A tryptophan, with two phenylalanines nearby on the same helix, marks this binding site on a GST N-terminal domain-containing protein from Cryptococcus neoformans. Every structure and every change in binding described here is computed, not measured in the lab.

The target sequence is: MVRILGVTYESVNKSFWKIRHELSEEVKNSNVTVPTIKVGDVYITNTWEIAEWLDGKYGLNKTPFPSEGEKTHAKFFELWSNKTVAAEIMPFVASTAYRMLDSDSAKYCLRTQFGDDESILDQMTANLQNPSFVSEQWAIFRNRLLSVESLLKSHDEASKQLFIHGASATHADSTLFGWYAISRVNEGWREGWEHEELPYVKRWTENMVKIVGESELI

The starting design, a 63-residue minibinder, is: SPPPLFEFMFDMLENTDFSDEELEELMEALAELMKNDDPDSETSKEAKELLEQIQEILEERKS

The predicted pose of the binder on its target:
Amino acid sequence: MVRILGVTYESVNKSFWKIRHELSEEVKNSNVTVPTIKVGDVYITNTWEIAEWLDGKYGLNKTPFPSEGEKTHAKFFELWSNKTVAAEIMPFVASTAYRMLDSDSAKYCLRTQFGDDESILDQMTANLQNPSFVSEQWAIFRNRLLSVESLLKSHDEASKQLFIHGASATHADSTLFGWYAISRVNEGWREGWEHEELPYVKRWTENMVKIVGESELI
Amino acid sequence: SPPPLFEFMFDMLENTDFSDEELEELMEALAELMKNDDPDSETSKEAKELLEQIQEILEERKS
């Protein structure tokens, strides 16, 4: 349980350690056994809530009044990542995270997200054992990140800035990093995030991991 | 070519199957940008073009 919630709680430093503990208390007190692996409202909502909370609590967004273009882009980025990044990550994570759930959470997840058809999850598990499937899925994922690669490259070329909105980490960086963090529940995530075909995404990932601290990741 | 953030948004609009509700959220964000920015700025002109493309997508879905 904590590992799944911990994967969606990424911290930049000691202050993020505090967020992680506070969010764990909230989940314990809610009476809701929340599945943390879902493409859709539950999982996406949790990722968004954590990212927004990190931004507000620990200053990942150091611009108090972002430009109108940055605000609009953040909305596009959020909705895009919830569809596109989520769709390409869930084949790697859903079955593993499902098997980490307690019995009641697993029943809820299976009913609401998989139509009570556990064979979908069994097929996902089997796919992870197929090297050709895994390799092809990471190639598809890397293709989905080409627009992020281009954006990061443009910031580096213009002014040596490292983050999705340029000079500082913002909500967009927190959102994308949430997907990185969840991808680590299985091996092979380097093929997507730290691949030489995407040198600027690789650099962004390594920089974010350095900021958050490796010990905070699965 | 558009600014990098707008290049990203144009590309996402072309390559992502956003729902009608999501497209409406994006239109609201673009309208707010245009309300709060100089209407003659490059930013406002790019936002207007994105808005028009979203309107075309929604219109096609209604027919």

The binder lays its first two helices and their connecting loop across the target surface around Phe76, Phe77 and Trp80. Each variant makes replacements in the best binder so far, called the template, and is compared with it.

How does Glu25→Ala + Leu26→Gly compare with the starting template? It is predicted to bind far worse. Ala25 gives up a salt bridge to the target's Lys75, and Gly26 has no side chain to fill leucine's place against target Lys75, Phe76 and Leu79. Either loss could matter, and glycine may also loosen the helix.

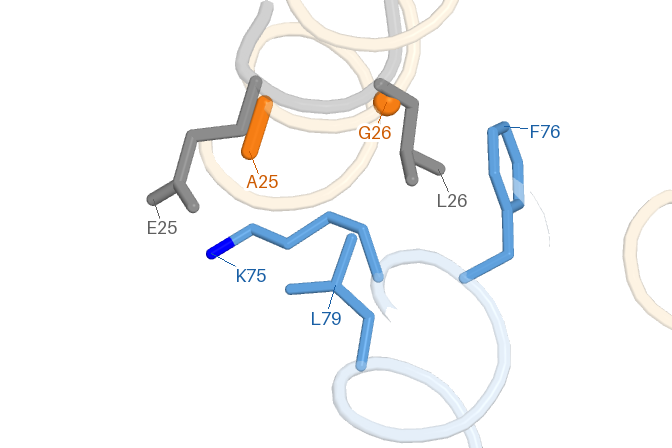
Glu25→Ala + Leu26→Gly is shown with old side chains in gray, new ones in orange, and target Lys75, Phe76 and Leu79 in blue. Each close-up shows one of several predicted models, with close polar atoms joined by dashes; a bond that most other predictions lack is treated as absent in the text.

Is it true that Met9→Phe would outperform the template? No, predicted binding falls sharply. Methionine, on the first helix, lies against the target's Thr72, His73 and Phe76, while phenylalanine misses Thr72. A rigid ring probably follows this surface less well than a flexible chain.

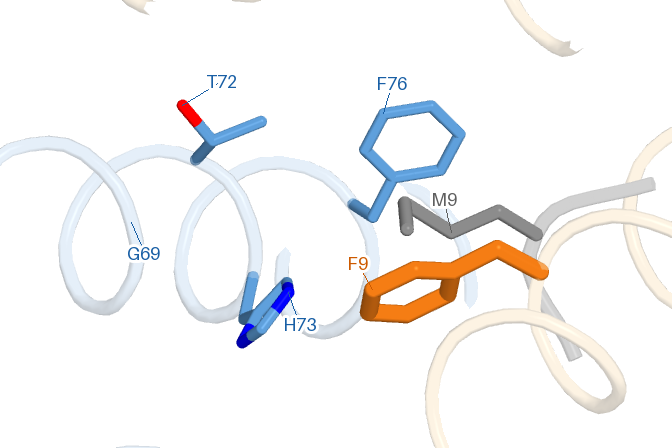
Met9→Phe appears beside target Thr72, His73 and Phe76.

Which way does binding move with Glu7→Arg + Glu25→Gln? Upward, in the prediction, and this variant becomes the template. Glu7 has no stable partner, whereas Arg7 hydrogen-bonds to the target's Ser154. Gln25 stays against target Lys75, exchanging the salt bridge for a hydrogen bond. The gain could come from either replacement or both.

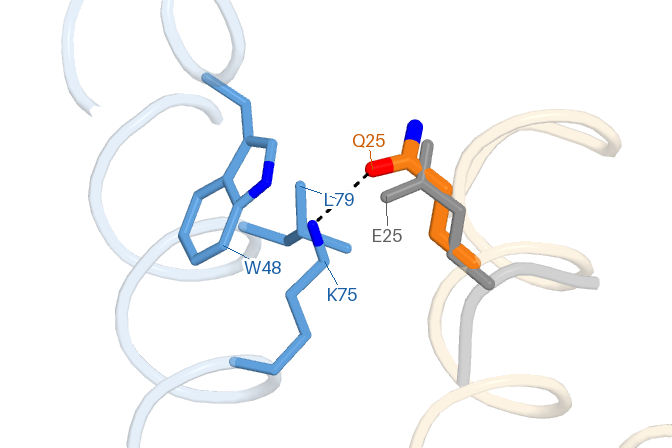
Glu25→Gln is drawn with target Lys75 and Leu79.

Is binding worse or better with Phe8→Gln? It is predicted to be better, so Gln8 joins the template. Phenylalanine, on the first helix, touches the target's His73, Phe77, Trp80, Ser147 and Val148. Glutamine covers less surface but hydrogen-bonds to His73 and Ser147 while still meeting Phe77, and the binder's Met12 gains contact with target Phe76 and Phe77. This partly polar spot seems to reward a hydrogen-bonding partner.

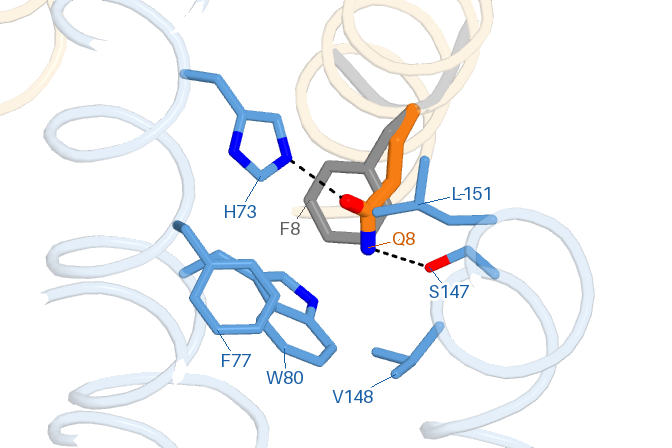
Phe8→Gln sits among target His73, Phe77, Trp80 and Ser147.

How does Leu26→Met + Leu30→Lys fare against the template? Its computed binding is much weaker. On the second helix, Met26 keeps the target's Phe76 and Leu79 but loses Lys75. Lys30 meets target Thr72 and Phe76 just as leucine does, but brings a charge into largely nonpolar packing, which may be costly.

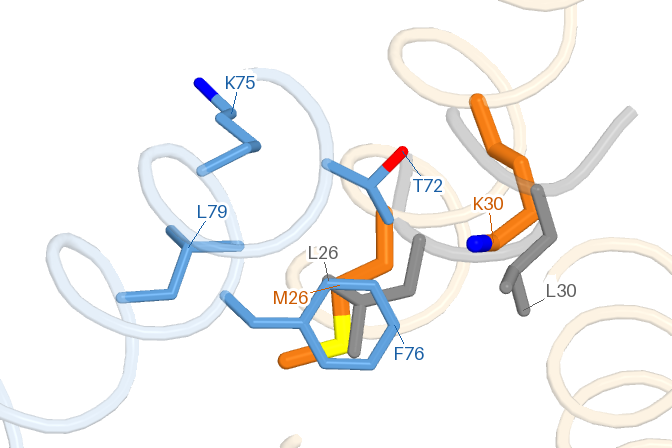
Leu26→Met + Leu30→Lys is shown with target Thr72, Lys75, Phe76 and Leu79.

Would Leu5→Tyr + Met9→Val beat the template? No, it is expected to bind less well. Near the start of the first helix, Tyr5 retains leucine's contacts with target Glu70, His73, Leu151 and His165 and adds Gly69. The shorter Val9 loses target Thr72. That loss is a plausible cause, though tyrosine's bulk may contribute.

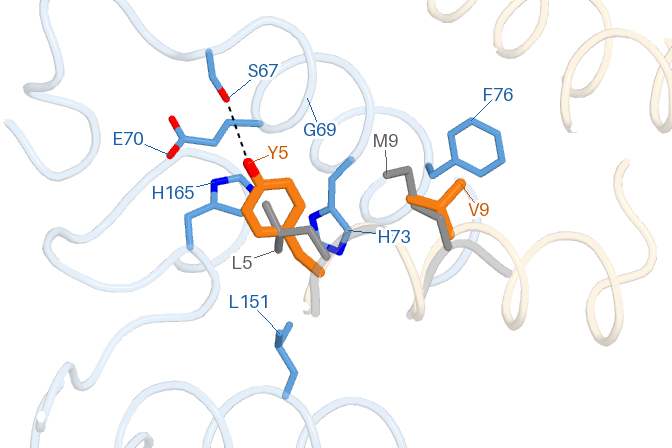
Leu5→Tyr + Met9→Val appears with target Gly69, Glu70, His73, Phe76 and Leu151.

Where does Phe18→Leu + Glu32→Trp take binding? Steeply downward, as modelled. In the loop, Phe18 rests on the target's Leu79 and Trp80, while Leu18 meets Leu79 and Lys83. Trp32 forms a hydrogen bond to target Glu68, which glutamate only grazes, but the binder's Asn36 loses its contact there. Lost aromatic packing may be responsible, although neither replacement is tested alone.

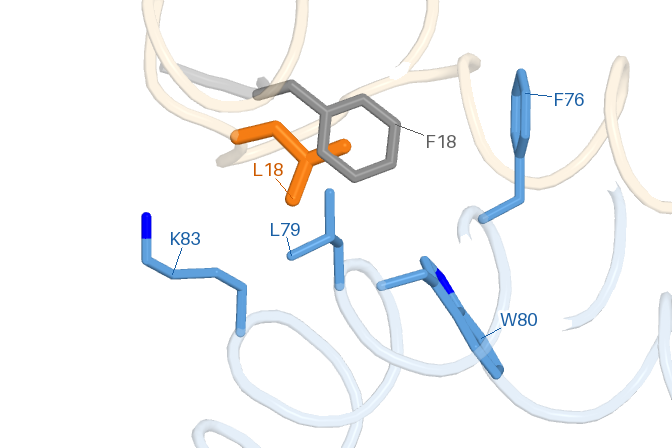
Phe18→Leu is drawn beside target Leu79, Trp80 and Lys83.

Does Met9→Thr + Ser19→Thr help or hurt? It hurts predicted binding badly. Thr9 keeps the target's Phe76 but reaches neither Thr72 nor His73, while loop position 19 only brushes target Lys83 with either side chain. The binder's Arg7 also loses its hydrogen bond. The contacts point toward the short, branched Thr9 without proving it responsible.

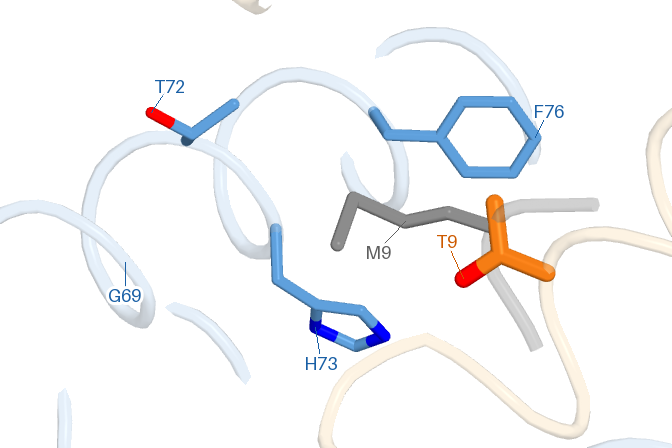
Met9→Thr is shown near target Thr72, His73 and Phe76.

How does Leu26→Met alone measure up? It is predicted to roughly match the template, which keeps leucine. Methionine again holds the target's Phe76 and Leu79 without Lys75, so another nonpolar chain of similar size seems acceptable. This implicates Lys30 in the earlier paired loss.

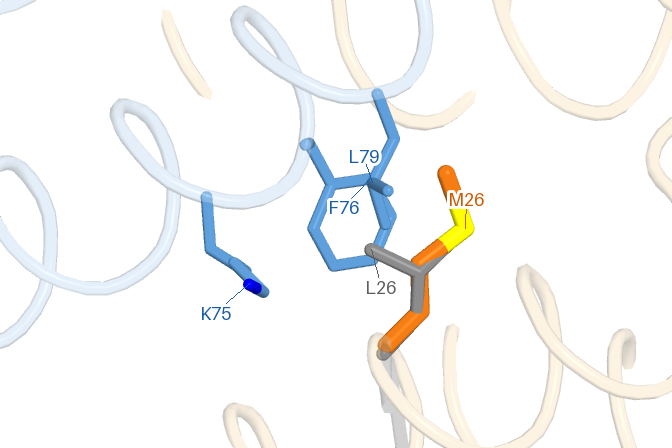
Leu26→Met faces target Lys75, Phe76 and Leu79.

Is it true that Glu22→Asp + Ile54→Arg would improve on the template? No, modelled binding is far weaker. Asp22 still touches the target's Leu79 but loses the salt bridge to Lys83, probably for lack of reach. On the third helix, Ile54 skims target Phe76, whereas Arg54 finds no lasting partner and might disturb the binder's own packing. The two effects cannot be separated.

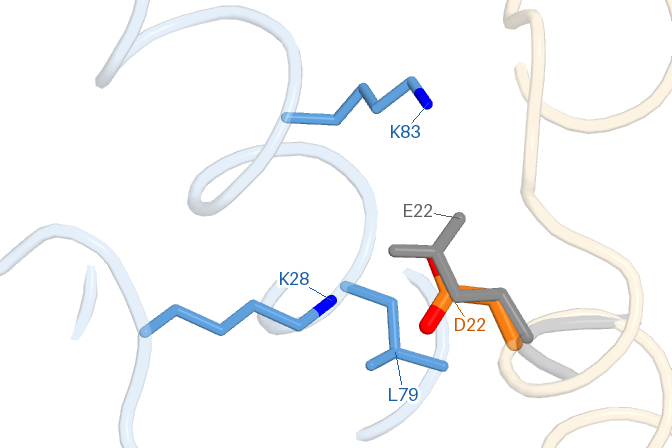
Glu22→Asp appears with target Leu79 and Lys83.

In which direction does Phe18→Leu + Leu26→Lys move binding? The prediction drops a long way. Leu18 again loses the target's Trp80, as does the binder's Thr16. Lys26 preserves leucine's contacts but places a charge near target Phe76, Leu79 and the positive Lys75. Both replacements may hurt, and new hydrogen bonds elsewhere do not appear to compensate.

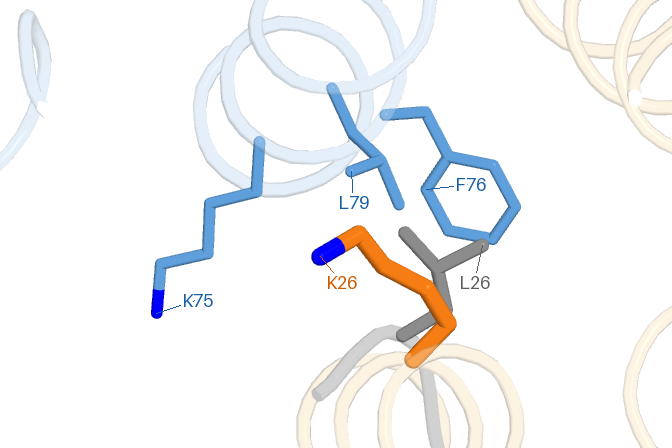
Leu26→Lys is drawn with target Lys75, Phe76 and Leu79.

Is binding stronger or weaker with Gln8→Leu? It is computed to be much weaker. Leucine still touches the target's His73, Phe77 and Ser147, but its side chain cannot form glutamine's hydrogen bonds. Since glutamine also outdoes phenylalanine, those bonds probably matter more here than nonpolar coverage.

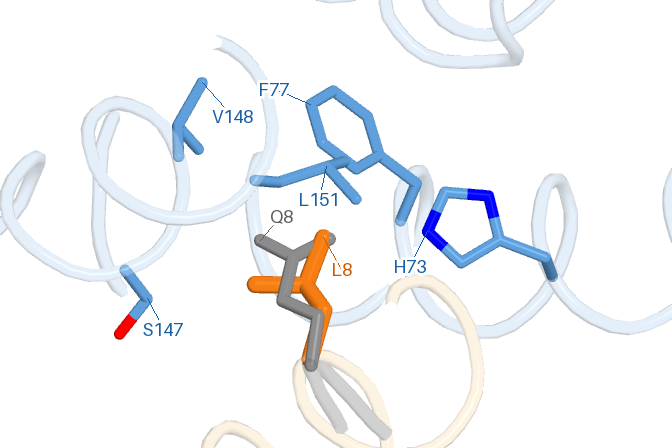
Gln8→Leu sits beside target His73, Phe77 and Ser147.

What does Leu33→Phe do relative to the template? Predicted binding is about the same, and leucine stays. Late in the second helix, the ring keeps the target's Glu68 and adds Gly69, while the binder's Asn36 loses its contact with Glu68. This edge of the site seems to accept extra bulk without rewarding it.

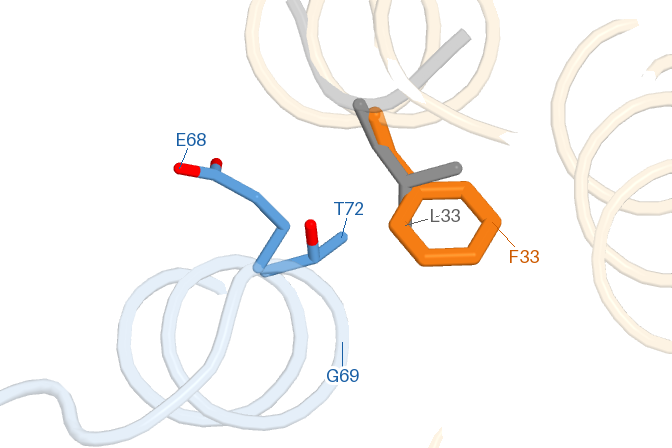
Leu33→Phe is shown with target Glu68, Gly69 and Thr72.

Would Met9→Arg + Phe18→Leu outperform the template? No, it is predicted to do far worse. The variant cannot be placed reliably on the target, so its contacts are unknown. It replaces both the methionine lying on target Thr72, His73 and Phe76 and the ring lying on Leu79 and Trp80, plausibly weakening two anchors at once.

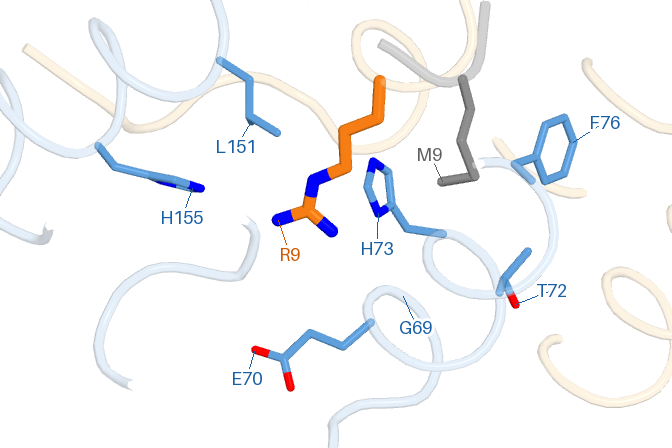
Met9→Arg, with the variant overlaid on the template's pose, appears near target Thr72, His73 and Phe76.

Which way does binding go with Ser19→Ala + Ile54→Ala? It stays about level in the prediction, and neither replacement is kept. Position 19 still only brushes the target's Lys83, and Ala54 gives up a faint touch on target Phe76. Neither original side chain seems to contribute much to the interface.

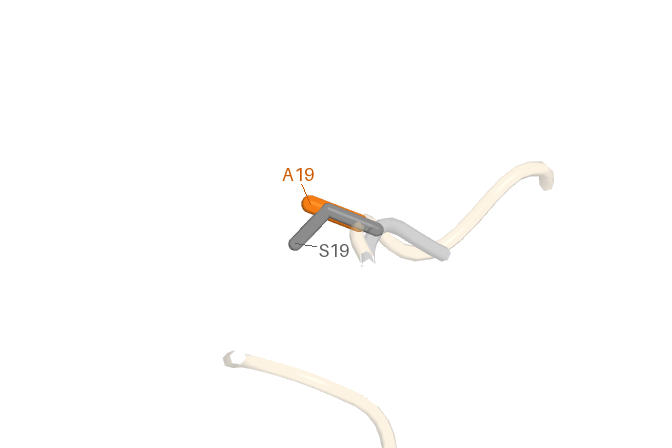
Ser19→Ala is shown with no target residue near enough to draw.

Is binding better or worse with Asp17→Tyr? Neither, as modelled, so the template stands. Both side chains make only glancing contact with the target's Lys83, which may explain why this loop position tolerates such a change in size and charge.

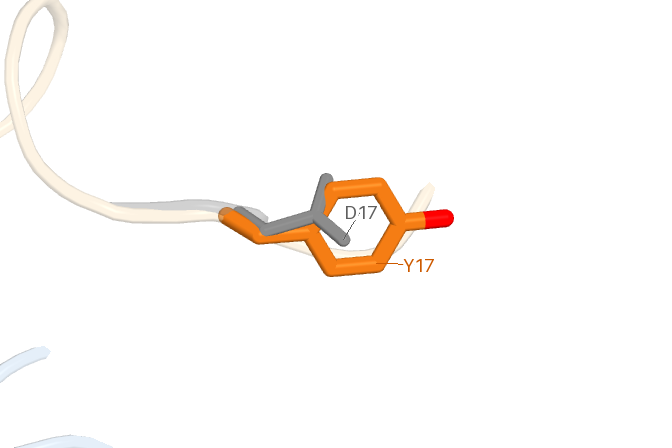
Asp17→Tyr appears without target residues, none being close enough to include.

How does Met9→Leu + Asp11→Ala compare with the template? It is expected to bind more weakly. Leu9 keeps the target's His73 and Phe76 but misses Thr72, and Ala11 hardly reaches target Ser147, against which aspartate rests. Either loss could count, though the first echoes the other replacements of Met9.

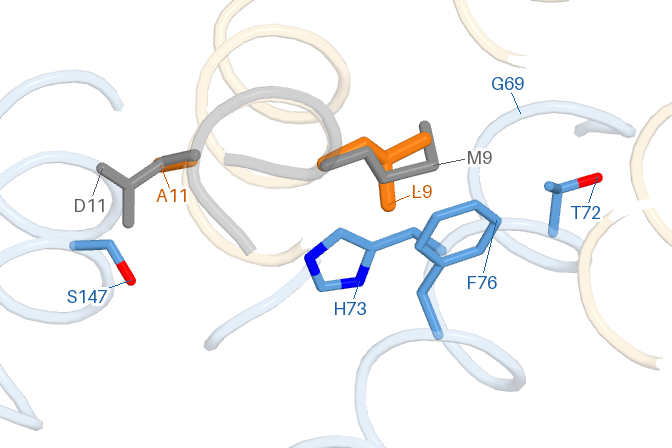
Met9→Leu + Asp11→Ala is drawn with target Thr72, His73, Phe76 and Ser147.

The best design overall carries Glu7→Arg + Phe8→Gln + Glu25→Gln. It is predicted to bind far better than the starting design, and its interface is modelled with confidence.

Its sequence is: SPPPLFRQMFDMLENTDFSDEELEQLMEALAELMKNDDPDSETSKEAKELLEQIQEILEERKS

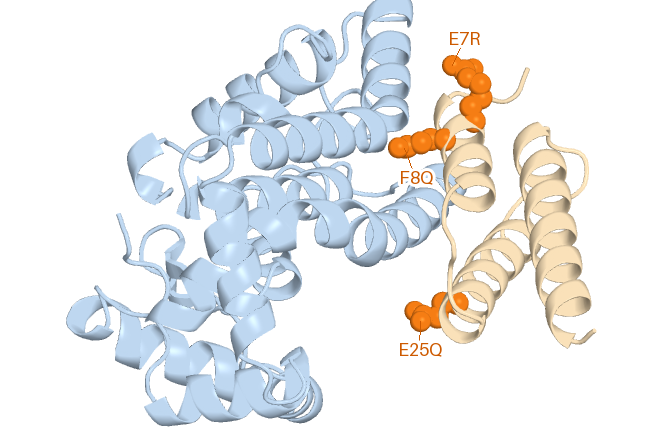
The final complex shows the target in pale blue and the binder in pale orange, with side chains that differ from the start as orange spheres.

What does this target want from a binder? The predictions favor nonpolar packing around its Phe76, Leu79 and Trp80, with polar partners alongside. On the binder's first helix, the clearest preferences are glutamine at position 8, hydrogen-bonding to target His73 and Ser147, and methionine at 9, the only side chain tried there that is seen to reach target Thr72. Position 26 suits leucine or methionine. Arg7 and Gln25 are favored as a pair, bonding to target Ser154 and Lys75 respectively.

Less directly, paired replacements support an aromatic ring at binder position 18 against target Trp80, leucine at 30 against target Phe76, and glutamate at 22 to reach target Lys83. Binder positions 17, 19 and 33 appear more forgiving. The predictions argue against nonpolar side chains at 8, branched or aromatic ones at 9, glycine at 26, and positive charges at 9, 26 or 30, where the binder covers the target's Phe76.